# Fitting a nanobody around a nucleotidyltransferase tyrosine

A tyrosine on a loop of the target, a nucleotidyltransferase, sits at the heart of this binding site. Its ring offers a nanobody a broad surface to lean on, and its hydroxyl offers hydrogen bonds. All structures and binding changes here are computed, and none is confirmed by measurement.

Target: MWELEQNEVLRDCISRFERLAIPYMLTGSMAMVYWAMPRTTTDIDIVVELTVEDAGDFIDAFSLDYYIPQDWVREAIRLRRMFNILNQNTIVKVDCIIRKDDDFHLNAFERRLRVNYTGDLELWIITKEDLILSKLDWARDTHSELQMRDVVGILRNGYDIEYVDFWASRVGLADMLAECRSLLRGE

Starting nanobody: EVQLLESGGGEVQPGGSLRLSCAASGFTFSKSEMSWYRQAPGKQREWVSVIQSDGSTNYAESVKGRFTISRDNAKNTLYLQMSSLRAEDTAVYYCVRVAWYPDEEGPNLEIYWGQGTLVTVKP

Backbone model:
């Protein structure tokens, strides 16, 4: 009896994504639980591959039991941004992040792993290395010290150093990565 | 300031009826999505019904056919007509507004709760 409302909503969303054949990848705080076991906040963050043609079926699939901002969904898809939906019963928020089309995000999505997240829930998840890079990128734009602490936690567990160095240099995150490595060494 | 003030709760016999009201202020009621939630003693809060700004409605399976959500945009008031009440309908009923606002990354979600009104269905 370790299942949380978040895991129930995650299972439900995954089931609908798979029924609709929508490619997806778990990221954010719940991916941190899998890779680094941190205590984090409550939102579900999922990268999704949606097109304008998918919007109607997606909205219909969630409209009965989620609060869903229909016009914002279409705008987010068109602009390749994010939108959220809210499970009506639990008030658990799911952030649906439209996959970006640059080389880094395409590569990260292609590298996603199929894992057993809990005993009875299989899903697609971001790799540890790409989660490091994602959180650094997020911290660049939001100035979040929490995201940088999360990165330090992941770095502690071992990772593909050459892969992370390559992408950090390519996408302009090398200085932030060095800062996180310095924080780790100072422990 | 958003305010949601529920009324109309009380004691009722099984099979009876009640009409709940929610007086709303501090926002454009006619453009808002409104819901009812309930929480029975010792249980988790559950969704009951929603009415959208266009008047379309939906209901939890447990209340379909017995409860009717409606709105009066001229009076800024949300209603829940409850009939064929059962003991399991005993709960505090909450009026709820769900709203999205623009943000740089996408819609920003806000949820507003009333203080609740108690409905007791006597055994």
């Amino acid at each position: 009896m370790w299942e949380l409302e978040q895991n129930e909503v995650l299972r439900d969303c995954i089931s609908r994504f798979e029924r609709l054949a929508i490619p997806y990848m778990l990221t954010g705080s719940m991916a941190m639980v899998y890779w680094a076991m941190p205590r984090t906040t409550t939102d579900i963050d999922i990268v999704v591959e949606l097109t304008v043609e998918d919007a109607g079926d997606f909205i219909d699939a969630f409209s009965l039991d989620y609060y869903i901002p229909q016009d914002w969904v279409r705008e987010a898809i068109r602009l390749r941004r994010m939108f959220n939906i809210l499970n009506q019963n639990t008030i658990v928020k799911v952030d649906c992040i439209i996959r970006k089309d640059d080389d880094f995000h395409l590569n990260a999505f292609e590298r996603r792993l199929r894992v057993n997240y809990t005993g009875d829930l299989e899903l697609w998840i971001i790799t540890k290395e790409d989660l490091i890079l994602s959180k650094l990128d997020w911290a660049r734009d939001t100035h979040s010290e929490l995201q940088m602490r999360d990165v330090v936690g992941i770095l502690r567990n071992g990772y593909d150093i050459e892969y992370v160095d390559f992408w950090a240099s390519r996408v302009g995150l090398a200085d932030m990565l060095a800062e996180c490595r310095s924080l780790l060494r100072g422990e | 300031e958003v305010q949601l003030l529920e009324s109309g709760g009380g004691e009722v016999q099984p099979g009876g009826s009640l009409r709940l009201s929610c007086a709303a202020s501090g926002f454009t009621f006619s453009k808002s999505e409104m819901s009812w939630y309930r929480q029975a003693p010792g249980k988790q809060r559950e969704w009951v019904s929603v009415i959208q700004s266009d008047g379309s409605t939906n209901y939890a399976e447990s209340v379909k056919g017995r409860f009717t959500i409606s709105r009066d945009n001229a009076k800024n008031t949300l209603y829940l007509q409850m009939s064929s009440l059962r003991a399991e309908d005993t709960a505090v009923y909450y009026c709820v507004r769900v709203a999205w606002y623009p943000d740089e990354e996408g819609p920003n979600l806000e949820i507003y709760w009333g203080q609740g009104t108690l409905v007791t269905v006597k055994p």

Numbering runs sequentially along each chain, without an antibody scheme, making that tyrosine target Y67. Every mutation is in the binder.

## E105V

Q: What does replacing a CDR3 glutamate with valine do?

A: Predicted binding is about the same, so the start remains the running best. E105 only grazes target R81, M82 and W138. Valine rests against M82 and pairs backbones with it, while binder D103 gains a backbone hydrogen bond to R81. These additions bring no clear advantage.

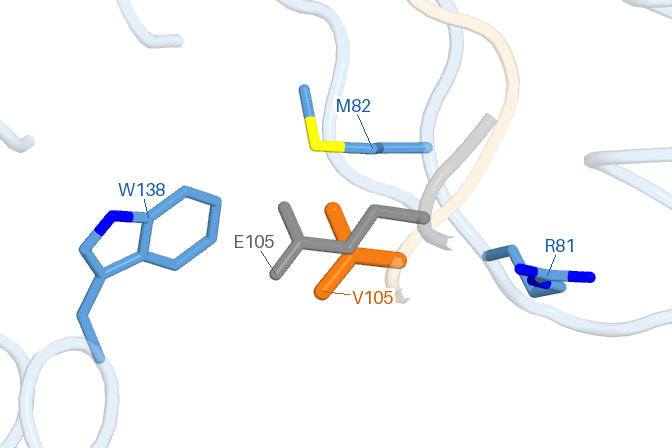
E105V beside target R81, M82 and W138, with the old side chain gray, the new one orange and target residues blue. Throughout, dashed lines are the polar contacts of just the one model drawn; the text counts only contacts that most of the models share.

## N58Y

Q: How does tyrosine fare at this CDR2 position?

A: It ranks lower and is dropped. N58 hydrogen-bonds to the backbone of target L64, a link the much larger tyrosine probably cannot reproduce. The candidate's own contacts cannot be modelled reliably.

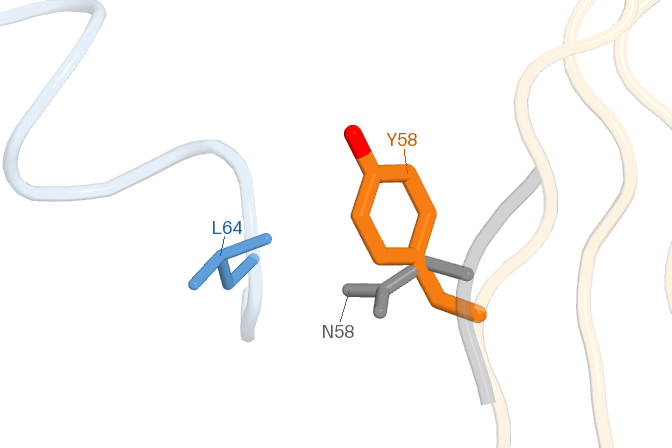
N58Y near target L64.

## D103N/P107V

Q: What happens when CDR3 gives up a charge and a proline together?

A: Predicted affinity is higher, making this the running best. Position 103, previously without a steady partner, now brushes target R81. P107 lies against target W72 and F83, with a backbone hydrogen bond to N84; valine meets P69 and W72 and pairs backbones with M82 and N84.

Binder E104 and L109 gain backbone hydrogen bonds to target R81 and N84 respectively, and binder W100 trades its N84 hydrogen bond for packing. Valine has the backbone NH that proline lacks, which may help CDR3 pair with the target strand, though neither mutation is tested alone.

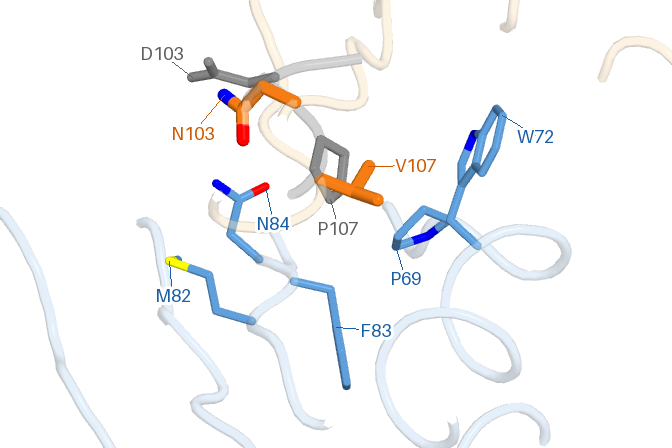
D103N/P107V with target P69, W72, M82, F83 and N84.

## V50W/P102R

Q: What about tryptophan in CDR2 plus arginine in CDR3?

A: The prediction hardly moves, and neither is kept. V50 skims target Y67 and Q88, whereas tryptophan presses against Y67. Arginine retains proline's contact with target W72 and adds a salt bridge to E75. Binder W100 gains packing with W72, but binder E33 loses its contact with Y67, so gains and losses may cancel.

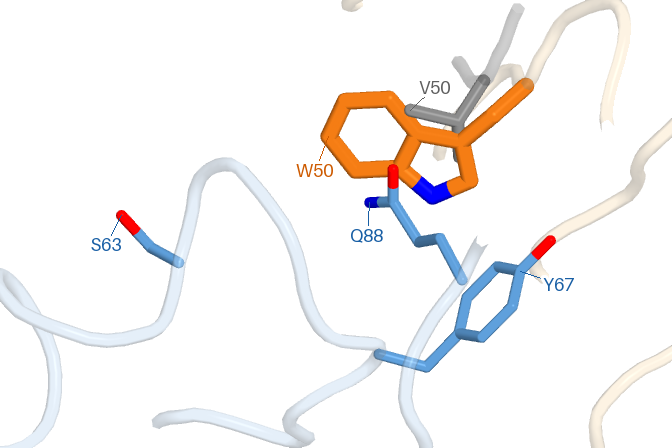
V50W with target S63, Y67 and Q88.

## V98M

Q: Does a longer hydrophobic side chain matter here in CDR3?

A: The candidate ranks about level, so valine stays. Both residues rest on target Y67. Elsewhere, binder W47 gains packing against target N89, while binder L109 loses it against target N84.

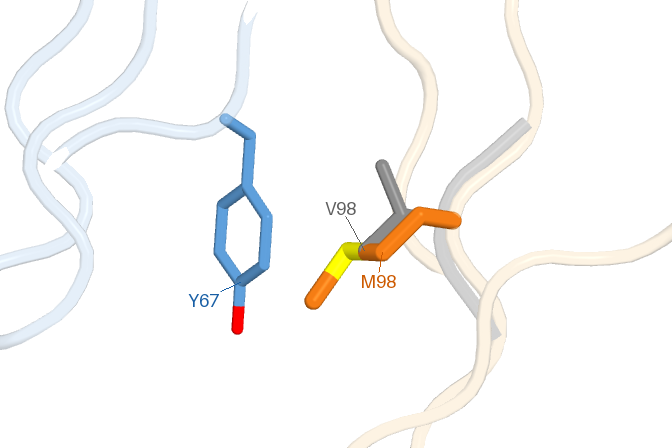
V98M beside target Y67.

## N103Q/I111F

Q: How does CDR3 respond to a longer amide and an aromatic ring?

A: Predicted binding is far weaker, and the pair is discarded. In the running best, N103 just reaches target R81, while I111 nestles against target L86 and I91. Phenylalanine might crowd that patch, but the candidate has no dependable structure and neither mutation is isolated.

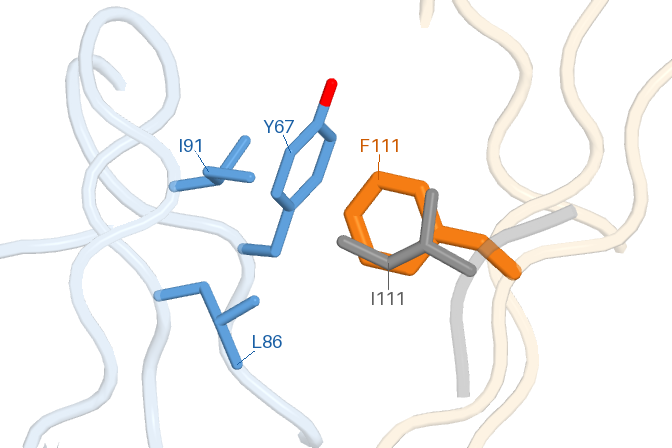
I111F with target Y67, L86 and I91.

## S35F/G106F

Q: What if two small residues both become phenylalanine?

A: This candidate comes out far behind in the prediction and is set aside. S35, in CDR1, hydrogen-bonds to target Y67, and G106, in CDR3, lightly contacts target R81 and M82. The new arrangement is uncertain. A lost hydrogen bond, added bulk or reduced loop flexibility could each contribute.

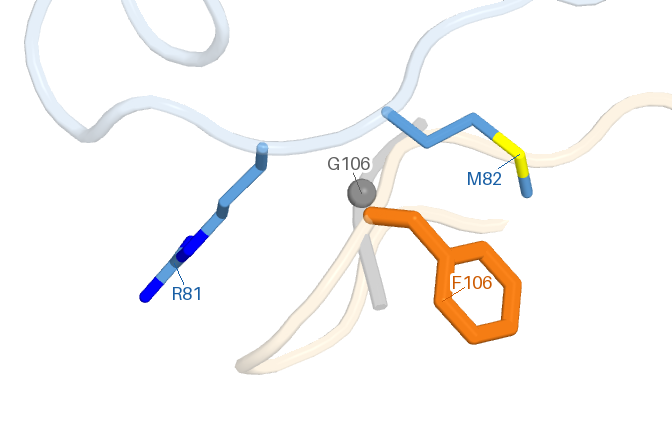
G106F near target R81 and M82.

## I111R

Q: What does a positive charge do at this CDR3 position?

A: It is predicted to destabilize the complex greatly, so isoleucine stays. Arginine cannot be placed with confidence, but isoleucine's partners, target L86 and I91, are nonpolar and would probably offer a buried charge little compensation for leaving water.

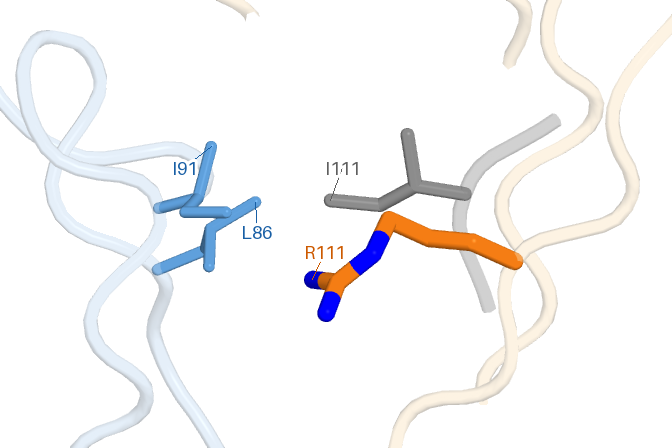
I111R near target L86 and I91.

## S35G

Q: What follows from removing this CDR1 side chain?

A: Predicted affinity is lower, and serine is retained. Its hydrogen bond to target Y67 gives way to a faint contact. Binder Q52 and W100 gain hydrogen bonds to the backbones of target S63 and N84 respectively, while W100 loses its N84 packing. These shifts apparently cannot replace the missing hydroxyl.

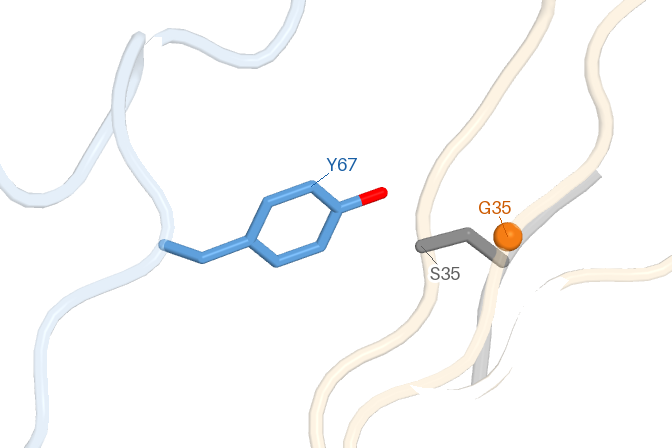
S35G beside target Y67.

## S35E

Q: How does glutamate, which can also accept hydrogen bonds, compare with serine?

A: It ranks far lower, leaving the running best unchanged. No trustworthy structure emerges, but glutamate may be too long, and too costly to bury, where serine bonds to target Y67.

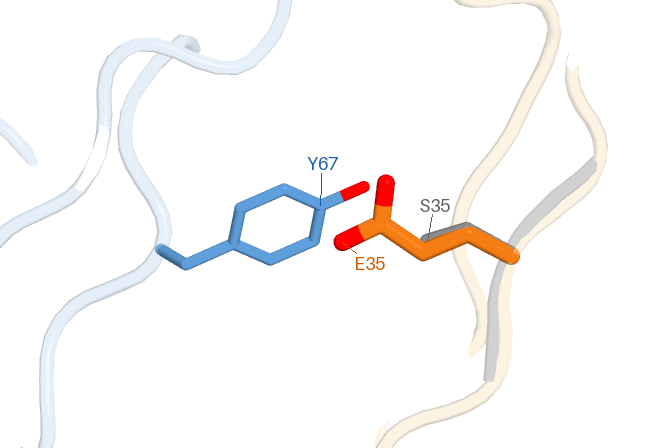
S35E laid onto the earlier design's pose, beside target Y67.

## N58V

Q: And a compact, nonpolar residue at this CDR2 position?

A: Predicted binding is weaker, so asparagine stays. Valine's side chain cannot make the hydrogen bond to the backbone of target L64, and it finds no steady contact instead. Together with N58Y, this suggests the position depends on a short polar group.

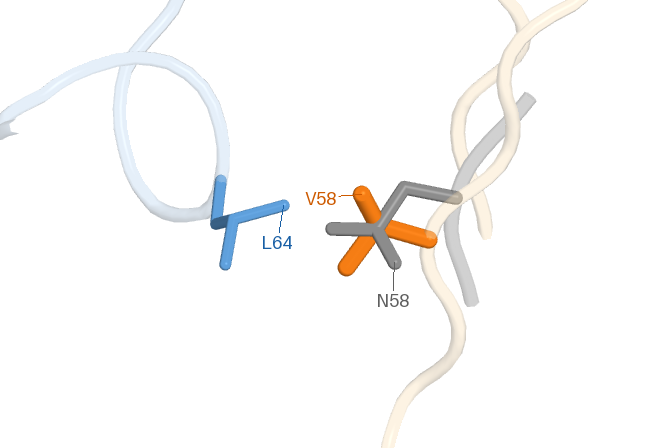
N58V near target L64.

## T57S

Q: Does trimming a methyl group next door in CDR2 register?

A: Predicted affinity is essentially unchanged, and the mutation is not kept. Neither threonine nor serine steadily contacts the target, which probably explains the indifference.

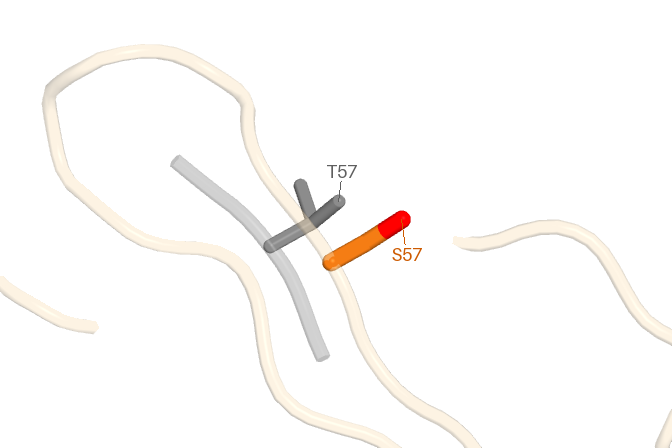
T57S, with no target residue close enough to draw.

## N108F

Q: What comes of exchanging a CDR3 amide for an aromatic ring?

A: The exchange is predicted to stabilize the complex, and this becomes the running best. N108 hydrogen-bonds to target N84, whereas phenylalanine lies against target M82. Binder W100 also gains packing with target W72. Methionine pairs well with aromatic rings, so covering it plausibly outweighs the lost hydrogen bond.

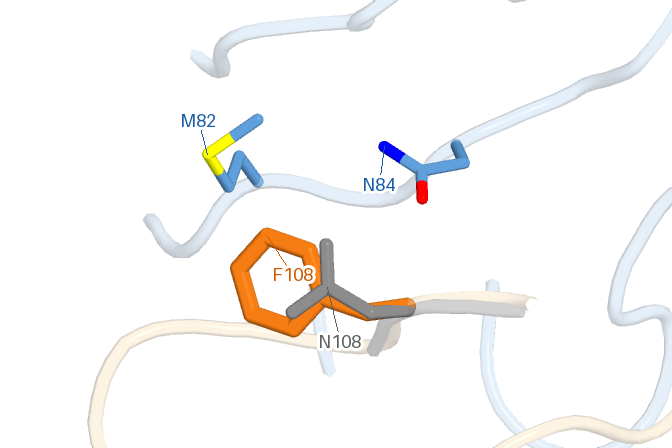
N108F with target M82 and N84.

## V98I

Q: How does one extra carbon on this CDR3 valine play out?

A: The prediction is roughly a tie, and valine remains. Isoleucine sits against target Y67 as valine and methionine do, suggesting that several hydrophobic shapes serve equally well.

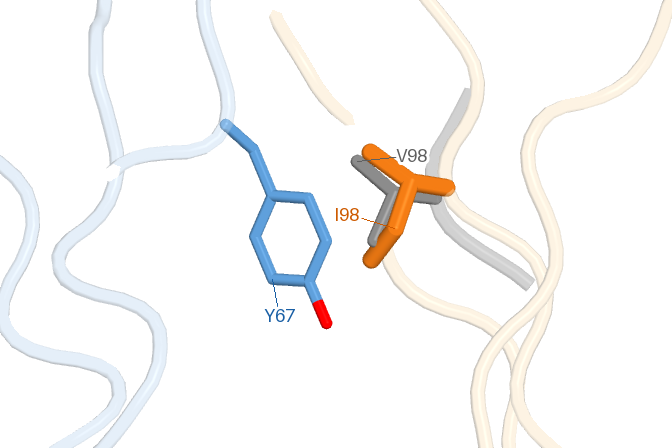
V98I beside target Y67.

## E104D

Q: Does shortening this CDR3 acid make a difference?

A: Predicted binding holds about steady, so glutamate stays. Both residues hydrogen-bond to target R81 through their own backbone, which likely makes side-chain length unimportant.

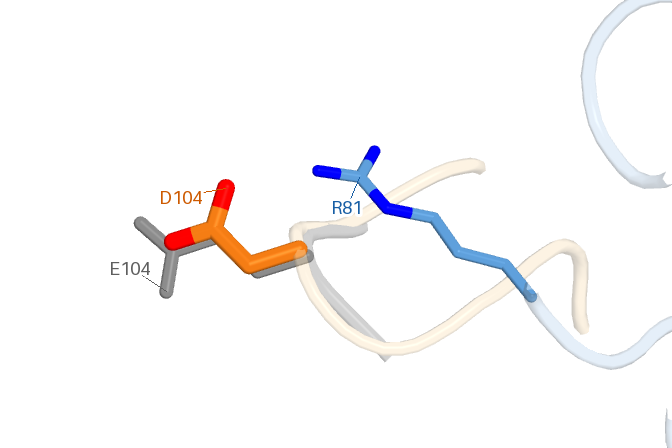
E104D near target R81.

## I111L

Q: What happens when this CDR3 side chain keeps its size but moves its branch?

A: The candidate comes out ahead in the prediction and becomes the running best. In the preceding design, isoleucine leans on target I91. Leucine instead meets target Y67 and L86, and binder L109 also gains contact with Y67. Since the two residues are isomers, better shape matching is the likely reason.

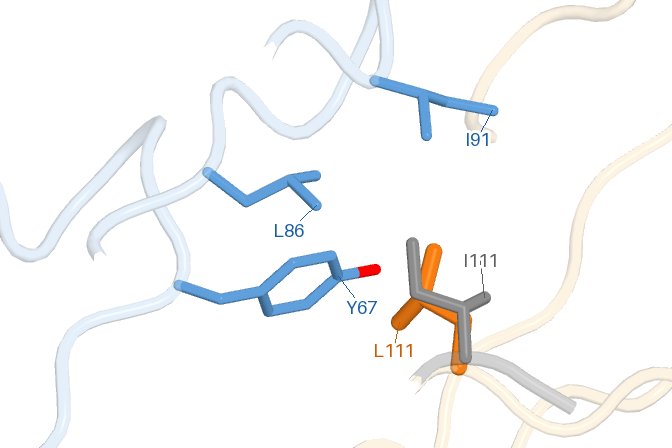
I111L with target Y67, L86 and I91.

## D103N/P107V/N108F/I111L

The overall best carries these four mutations. It ranks far higher than the start, and its interface is predicted with confidence.

Final nanobody: EVQLLESGGGEVQPGGSLRLSCAASGFTFSKSEMSWYRQAPGKQREWVSVIQSDGSTNYAESVKGRFTISRDNAKNTLYLQMSSLRAEDTAVYYCVRVAWYPNEEGVFLELYWGQGTLVTVKP

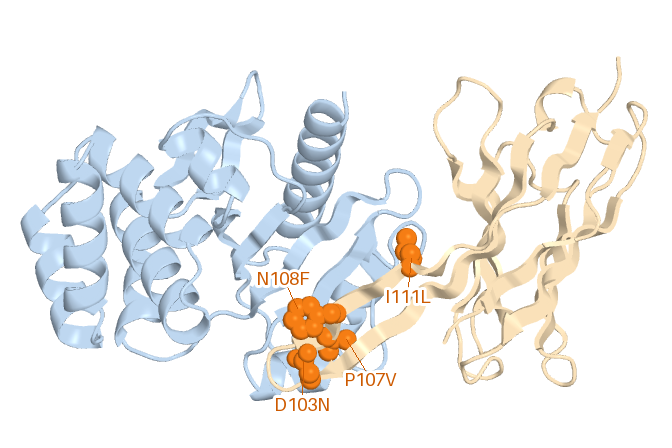
The whole final complex, with the target pale blue, the binder pale orange and the D103N/P107V/N108F/I111L side chains as orange spheres.

## What this target wants

The predictions favor surrounding target Y67 with both polar and hydrophobic partners. Binder S35 and framework Y37 supply hydrogen bonds, while E33, Y37, V98, W100, L109 and L111 supply packing. Among the residues tried, small, polar serine does best at 35, asparagine at 58 and leucine at 111. Position 98 accepts valine, isoleucine or methionine.

They also favor a CDR3 that runs along the target's M82 to N84 strand, combining backbone hydrogen bonds with hydrophobic cover from binder V107, F108 and L109, although V107 is only tested alongside N103. Binder W100 spreads its large ring over target Y67, I68, P69 and W72, but is never varied.

The predictions argue against replacing binder S35 or N58, or putting arginine at 111. Phenylalanine at 106 or 111 is suspect, though only on the evidence of paired mutations. Extra contacts alone, as with E105V and V50W/P102R, do not guarantee stronger predicted binding.